Biochemist: What are we starting from?

Structural biologist: An antibody Fv, with heavy (HC) and light (LC) chains numbered sequentially, against a DUF465 domain-containing protein from Rhodobacterales. The structures and binding effects are all computed, and only experiments could confirm them.

Biochemist: So the target is: MSHVPHELADEFPHAGPALHELRQTNTHAARLMDEYHEINRTLHRVETNVEPMCDVEALRLRKMRMTLKDEIARLLRDHAPA

And the starting Fv is: VH: QVQLVQSGAEVKKPGSSVKVSCKASGGTLSGYAISWVRQAPGQGLEWMGGIIPEFDKINYAQKFQGRVTITADESTSTAYMELSSLRSEDTAVYYCARYGYLERLKLSDVWGKGTTVTVSS VL: QSVLTQPPSVSAAPGQKVTISCSGSSSNMEGKYVSWYQQLPGTAPKLLIYDNNNRASGIPDRFSGSKSGTSATLGITGLQTGDEADYYCGTGEPLLTLTGVFGGGTKLTVL

Computed backbone of the complex, before any changes:
Amino acid sequence: MSHVPHELADEFPHAGPALHELRQTNTHAARLMDEYHEINRTLHRVETNVEPMCDVEALRLRKMRMTLKDEIARLLRDHAPA
Amino acid sequence: QVQLVQSGAEVKKPGSSVKVSCKASGGTLSGYAISWVRQAPGQGLEWMGGIIPEFDKINYAQKFQGRVTITADESTSTAYMELSSLRSEDTAVYYCARYGYLERLKLSDVWGKGTTVTVSS
Amino acid sequence: QSVLTQPPSVSAAPGQKVTISCSGSSSNMEGKYVSWYQQLPGTAPKLLIYDNNNRASGIPDRFSGSKSGTSATLGITGLQTGDEADYYCGTGEPLLTLTGVFGGGTKLTVL
Repeated sequence: MSHVPHELADEFPHAGPALHELRQTNTHAARLMDEYHEINRTLHRVETNVEPMCDVEALRLRKMRMTLKDEIARLLRDHAPA
Repeated sequence: QVQLVQSGAEVKKPGSSVKVSCKASGGTLSGYAISWVRQAPGQGLEWMGGIIPEFDKINYAQKFQGRVTITADESTSTAYMELSSLRSEDTAVYYCARYGYLERLKLSDVWGKGTTVTVSS
Repeated sequence: QSVLTQPPSVSAAPGQKVTISCSGSSSNMEGKYVSWYQQLPGTAPKLLIYDNNNRASGIPDRFSGSKSGTSATLGITGLQTGDEADYYCGTGEPLLTLTGVFGGGTKLTVL
């Protein structure tokens, strides 16, 4: 069974319960998480040679993934009490 | 306040092309998506395609695939939509709209006022 | 033929509540996020609701949205004559597209 790198659980260690709660209570966050997962699945297929993609397009997708991760991190911080 | 300023009305002959511009005055394209939506007289809204300029991510509606080209220039904060092989059915008001997918609290959209394209022989 | 089905028209008196439905196939609705737009006569559309139930900036809480399965609903309470408009539902593709498919529209008449 292959590990899919860069899943949200990997990027936010120990934040599983908070991510789950955020997804359940904020549909905008849920949509961003869905988009993150779709991009990550696409990049995994590219990186394991299942789907062809040119280097420029792959780089753009990696930038999108990073931008989504950063926004999810912000929403996660805003969700948690100070 | 950002405004989307669209280019002026166009009268075109069948078989020609039209290129409509959409400038984000007082704002940026970074962190936003731009959609193109048209509306024929007395009809509903029809999505044509969109672009996320920061990522150069472009999606076209299947109906327009092959006839529409959407681009953006981040340096001028301007998006473009070009529709080729025009027919009388392409007579419509063409809107651009900007959506923030990363805005913190509540999403807001901004729409241009529309560009009327009339296709007649 | 619209991919998303809306009633062509609805009407209600000022102060009343109205709902506008939006339905589609599993492929057009399941796993998708619904938006709602208001188009006042002679103007560009305006986003009311995004991501099923989130109000856009500046939209009063008498506008609400919900989604269940392959159906979505826009609710408007406390109807005002200024609410008379065309209303469109839409769904987006997963990759950062807010709306990629519109419903056919519903004309709301406030009598």

How does it sit?

Structural biologist: Across the target's helices. In CDR-H2, HC Phe55 lies against Lys63, Met64 and Thr67, and HC Asp56 pairs with Arg60. CDR-H3 reaches Glu71 and Arg74. LC Tyr33 hydrogen-bonds to Asp34, LC Asp51 pairs with Arg31, and LC Leu96 rests on Met64. Residues without HC or LC are the target's, and this design is our first reference.

Biochemist: What do HC Leu102→Lys and LC Pro94→Ser do together?

Structural biologist: The candidate ranks higher and becomes the reference. HC Lys102 packs against Glu71 as leucine did, and its positive charge may suit that acidic neighbour. LC Ser94 only brushes the target. LC Glu93 gains a backbone hydrogen bond to Arg31, while LC Asp51 loses some contact with Thr27 and His28. Neither mutation can be credited alone.

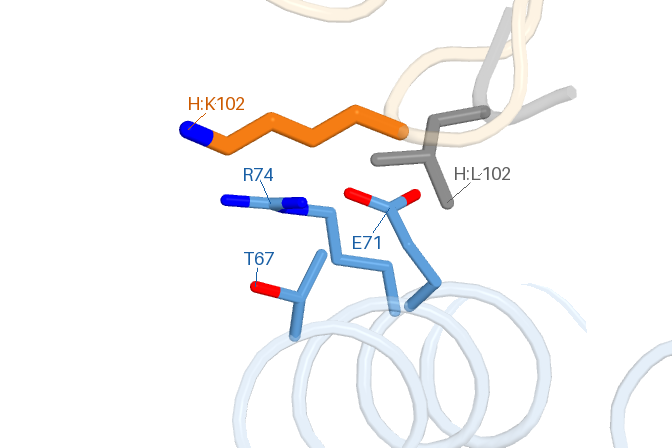
HC Leu102→Lys beside Thr67, Glu71 and Arg74, with the old side chain gray, the new one orange and target residues blue. Only one of the repeated predictions is pictured each time, with dashes for its possible hydrogen bonds; the discussion ignores those that don't recur across predictions.

Biochemist: What about HC Phe55→Leu?

Structural biologist: It ranks far lower. Phenylalanine lies across Arg60, Lys63, Met64 and Thr67, with a backbone hydrogen bond to Arg60. The leucine candidate has no reliable pose, so I can only suggest that this particular reference depends on the ring's broad coverage.

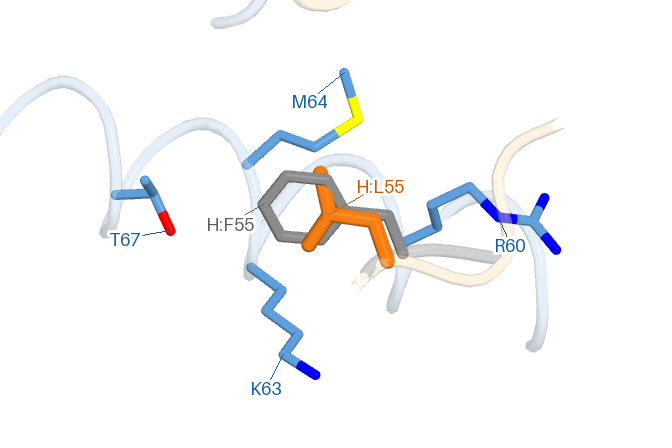
HC Phe55→Leu overlaid on the reference pose, with Arg60, Lys63, Met64 and Thr67.

Biochemist: And HC Lys57→Ile with HC Glu103→Tyr?

Structural biologist: That pair underperforms badly in silico. In the reference, HC Lys57 leans on Met64 and HC Glu103 grazes Glu71. The candidate cannot be placed with confidence, and either mutation could be responsible.

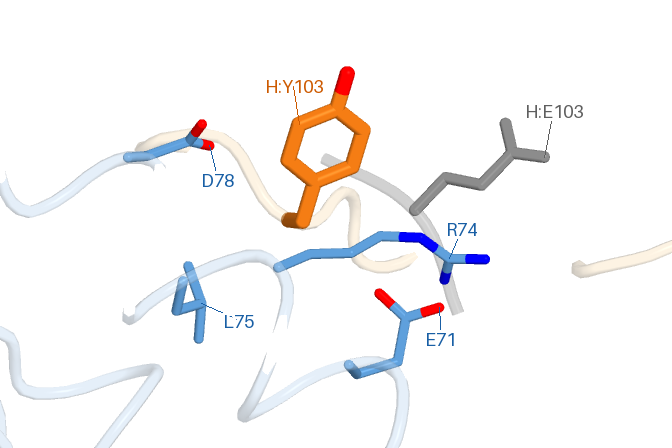
HC Glu103→Tyr overlaid on the reference pose, near Glu71, Arg74, Leu75 and Asp78.

Biochemist: How about HC Tyr101→Thr plus LC Tyr33→Trp?

Structural biologist: Far lower in rank, with no dependable pose. HC Tyr101 makes only glancing contacts, whereas LC Tyr33 packs against Thr27 and Arg31 and hydrogen-bonds to Asp34. Losing its hydroxyl might matter, but the two effects cannot be separated.

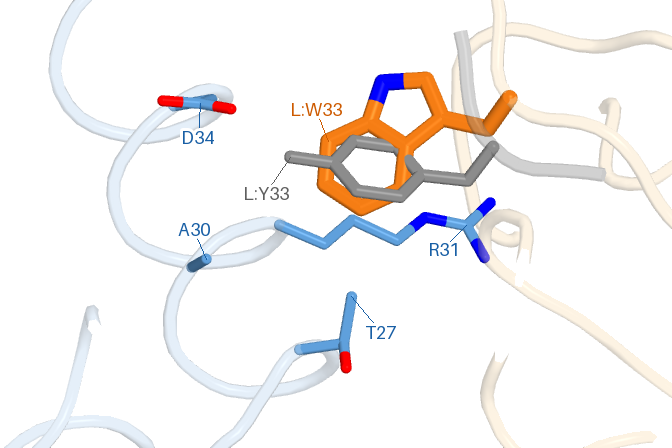
LC Tyr33→Trp overlaid on the reference pose, with Thr27, Ala30, Arg31 and Asp34.

Biochemist: What happens with LC Leu95→Trp, in CDR-L3?

Structural biologist: It underperforms in silico. The backbone hydrogen bond to Glu35 survives, but tryptophan lies against His28, Arg31 and Leu32 instead of Leu68. That suggests the hydrophobic contact with Leu68 is worth more than the new ones.

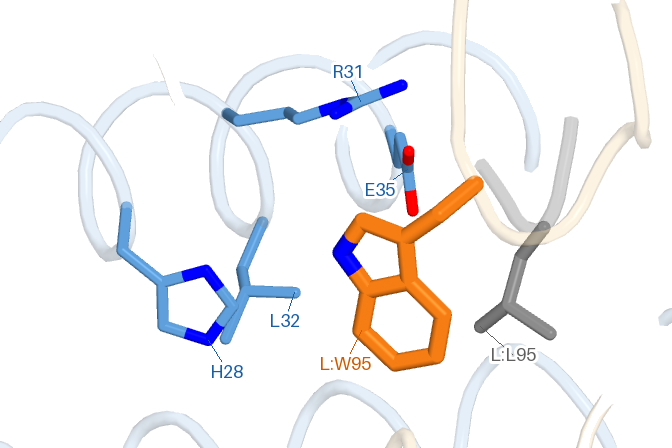
LC Leu95→Trp near His28, Arg31, Leu32 and Glu35, with the reference overlaid on the new pose.

Biochemist: And HC Phe55→Arg?

Structural biologist: This candidate ranks far lower, and its placement is uncertain. Arginine would put a positive charge where the ring meets Arg60 and Lys63, so repulsion is plausible.

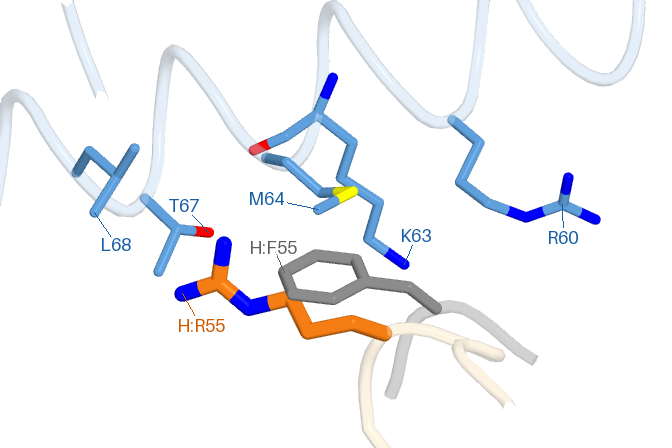
HC Phe55→Arg overlaid on the reference pose, with Arg60, Lys63, Met64, Thr67 and Leu68.

Biochemist: How does HC Lys102→Tyr fare?

Structural biologist: It underperforms heavily in silico and yields no trustworthy pose. Both leucine and lysine fit against Glu71, so a rigid, bulky ring may be the wrong shape there.

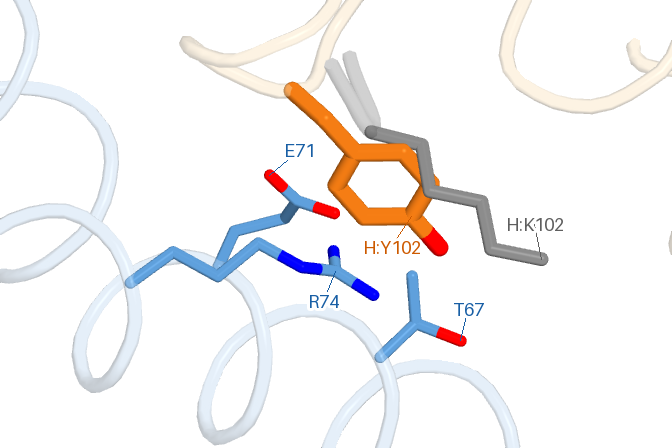
HC Lys102→Tyr overlaid on the reference pose, near Thr67, Glu71 and Arg74.

Biochemist: What about HC Phe55→Trp?

Structural biologist: It ranks lower. Tryptophan keeps the Arg60, Met64 and Thr67 contacts but loses Lys63, perhaps because the larger ring sits differently. HC Tyr99 gains packing and a hydrogen bond with Arg31, apparently without compensating.

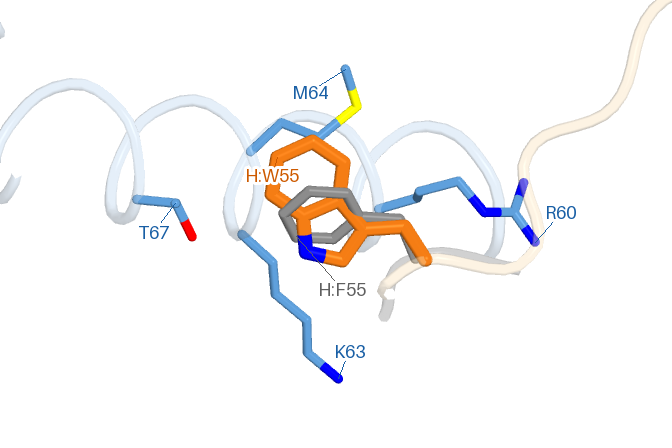
HC Phe55→Trp with Arg60, Lys63, Met64 and Thr67.

Biochemist: And HC Ala33→Val, in CDR-H1?

Structural biologist: It outperforms the reference in silico and is carried forward. The contacts do not explain why. Neither residue touches the target consistently, LC Glu93 loses its bond to Arg31, and HC Lys106 comes near that like-charged arginine. Valine might help by supporting the neighbouring loops.

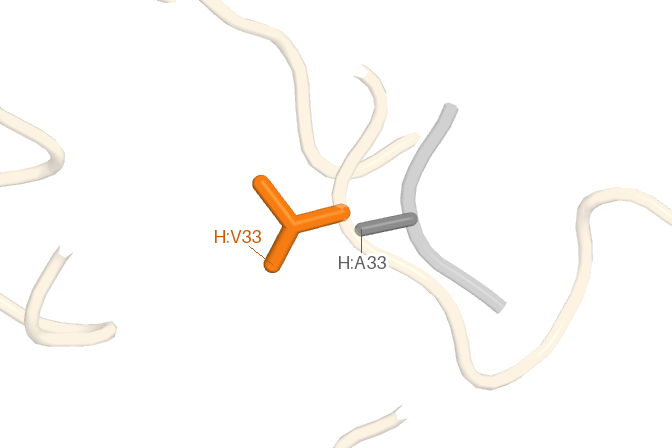
HC Ala33→Val, with no target residue close enough to draw.

Biochemist: What do LC Leu95→Lys and LC Leu96→Arg do?

Structural biologist: Together they rank far lower, with no convincing pose. In the reference, LC Leu95 packs against Glu35 and Leu68, and LC Leu96 against Glu38, Ile39 and Leu61. Despite the glutamates, this patch probably wants nonpolar side chains, though I cannot apportion the loss.

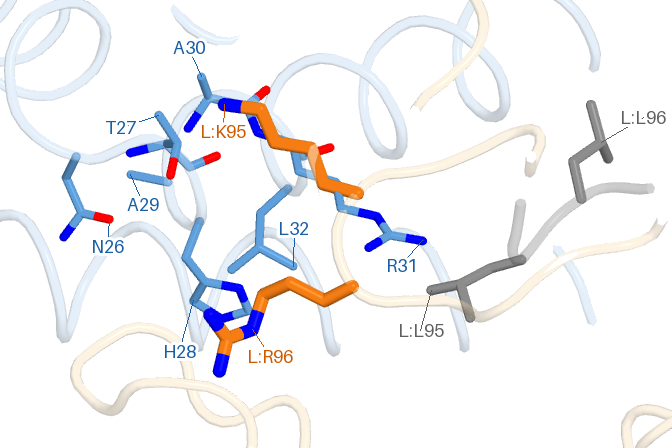
LC Leu95→Lys and LC Leu96→Arg overlaid on the reference pose, with target residues Asn26 through Leu32.

Biochemist: And LC Ser94→Thr with LC Leu96→Phe?

Structural biologist: The pair underperforms in silico. LC Thr94 packs against Glu35, which serine only skims, and LC Asp51 gains a hydrogen bond to His28. LC Phe96 keeps Glu38 and Ile39 but trades Leu61 for Thr42. Losing that hydrophobic partner may be the cost, although threonine could contribute.

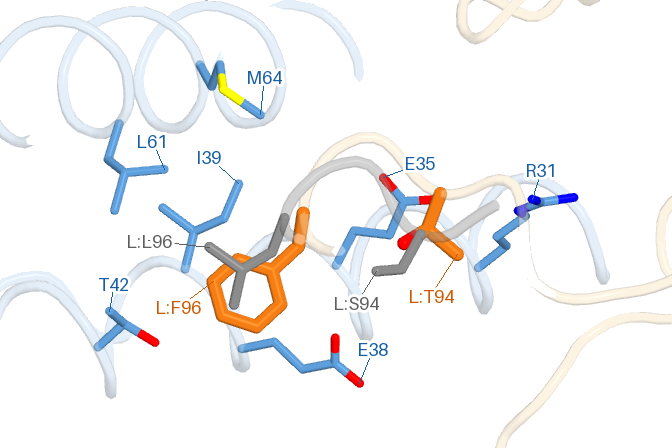
LC Ser94→Thr and LC Leu96→Phe with Arg31, Glu35, Glu38, Ile39, Thr42, Leu61 and Met64.

Biochemist: What about LC Glu93→Pro?

Structural biologist: It ranks higher, giving a new reference. Glutamate only brushes Arg31 and Glu35, whereas proline makes a backbone hydrogen bond to Arg31. HC Lys106 no longer crowds that arginine, and HC Glu103 leaves His28. Proline may hold the loop in a suitable shape while removing a negative charge near Glu35.

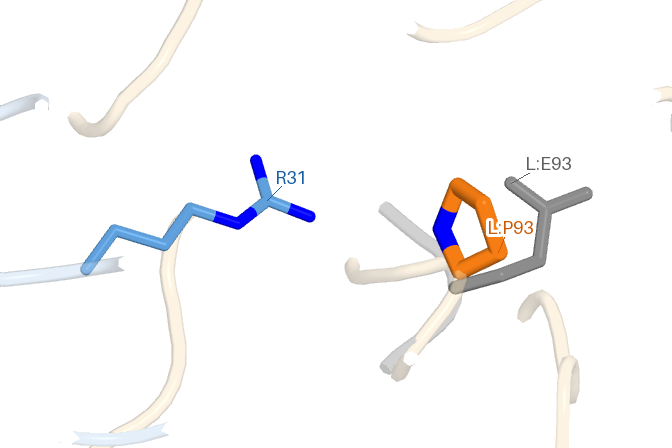
LC Glu93→Pro beside Arg31.

Biochemist: How does HC Phe55→Leu fare on this reference?

Structural biologist: Here it ranks about level, so phenylalanine stays. Leucine keeps the backbone bond to Arg60 and packs against Lys63 and Met64, but no longer against Arg60 or Thr67. HC Lys57 loses Met64, while HC Tyr101 picks up Met64 and Thr67, possibly compensating. The cost of a mutation evidently depends on the rest of the design.

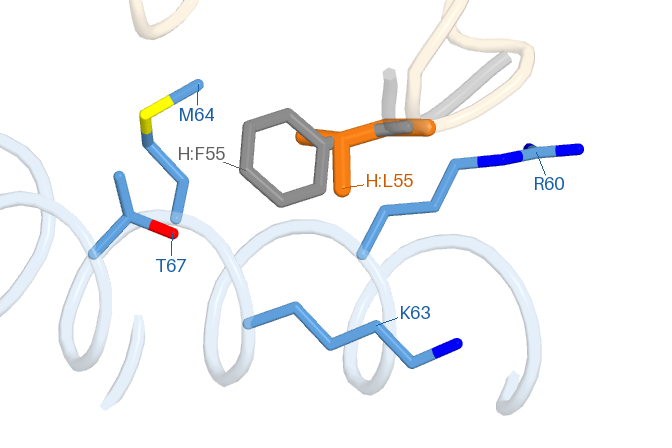
HC Phe55→Leu with Arg60, Lys63, Met64 and Thr67.

Biochemist: And HC Arg104→His with LC Asn53→Thr?

Structural biologist: The rank is essentially unchanged, and the reference stays. HC Arg104 just grazes His28, Arg74 and Leu75, and LC Asn53 grazes Thr27. Neither replacement makes a lasting contact, so both positions look peripheral.

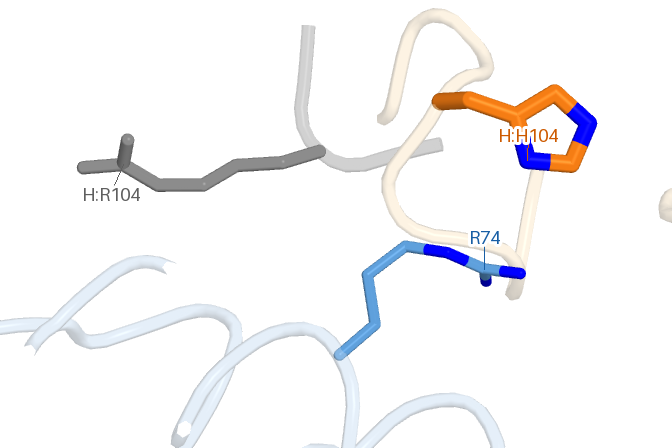
HC Arg104→His near Arg74, with the reference overlaid on the new pose.

Biochemist: What does LC Leu95→Ile do?

Structural biologist: It underperforms by a wide margin in silico. Isoleucine keeps the packing with Glu35 and Leu68 and adds Ile39 and Met64. However, the backbone bond to Glu35 disappears, as does LC Pro93's bond to Arg31. Branching next to the backbone may distort the loop.

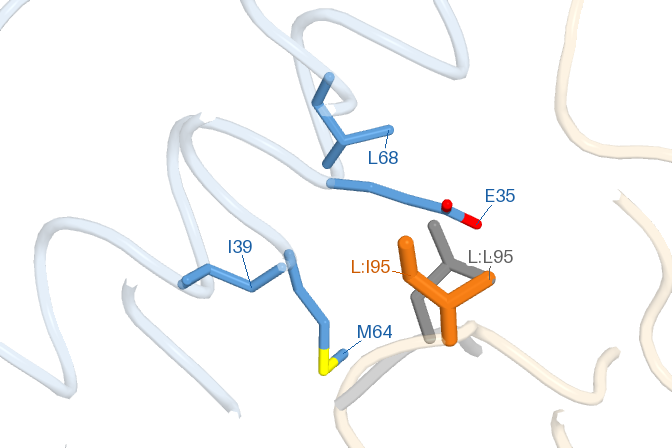
LC Leu95→Ile with Glu35, Ile39, Met64 and Leu68.

Biochemist: And LC Leu95→Thr?

Structural biologist: That ranks far lower. Threonine hydrogen-bonds to Glu35 but loses leucine's backbone bond and its packing against Glu35 and Leu68. It branches like isoleucine, and is probably also too short and polar.

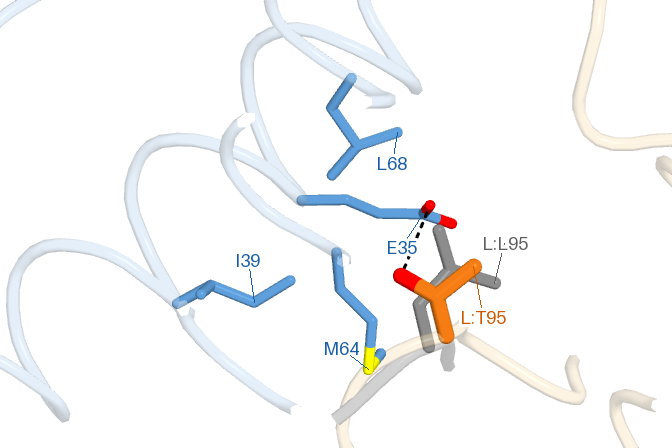
LC Leu95→Thr with Glu35, Ile39, Met64 and Leu68.

Biochemist: Which design is best overall?

Structural biologist: The one carrying HC Ala33→Val, HC Leu102→Lys, LC Glu93→Pro and LC Pro94→Ser. It ranks far higher than the start, with a confidently predicted interface.

Its sequence is: VH: QVQLVQSGAEVKKPGSSVKVSCKASGGTLSGYVISWVRQAPGQGLEWMGGIIPEFDKINYAQKFQGRVTITADESTSTAYMELSSLRSEDTAVYYCARYGYKERLKLSDVWGKGTTVTVSS VL: QSVLTQPPSVSAAPGQKVTISCSGSSSNMEGKYVSWYQQLPGTAPKLLIYDNNNRASGIPDRFSGSKSGTSATLGITGLQTGDEADYYCGTGPSLLTLTGVFGGGTKLTVL

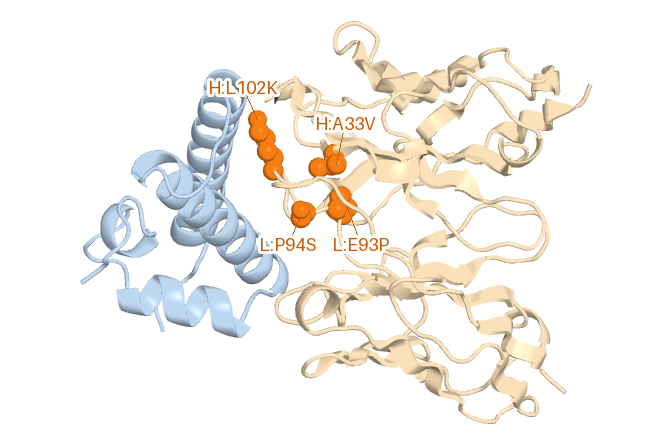
The whole final complex, with the target pale blue, the binder pale orange and side chains that differ from the start as orange spheres.

Biochemist: So what does this target want from a binder?

Structural biologist: The predictions favor nonpolar side chains of the right shape, surrounded by polar contacts. That means LC Leu95 against Leu68 with its backbone bonded to Glu35, LC Leu96 against Ile39 and Leu61, and HC Phe55 across Arg60, Lys63, Met64 and Thr67, where leucine is tolerated in only one background.

Around them, Arg31 takes a salt bridge from LC Asp51 and hydrogen bonds from HC Tyr99 and the LC Pro93 backbone. LC Tyr33 bonds to Asp34, HC Lys57 pairs with Glu57, and the flexible HC Lys102 lies against Glu71. Behind the interface, valine is favored over alanine at HC 33.

The predictions argue against arginine or tryptophan at HC 55, tyrosine at HC 102, positive charges on both LC 95 and 96, and tryptophan, isoleucine or threonine at LC 95. Extra packing there does not appear to make up for losing Leu68 or the loop's backbone hydrogen bonds.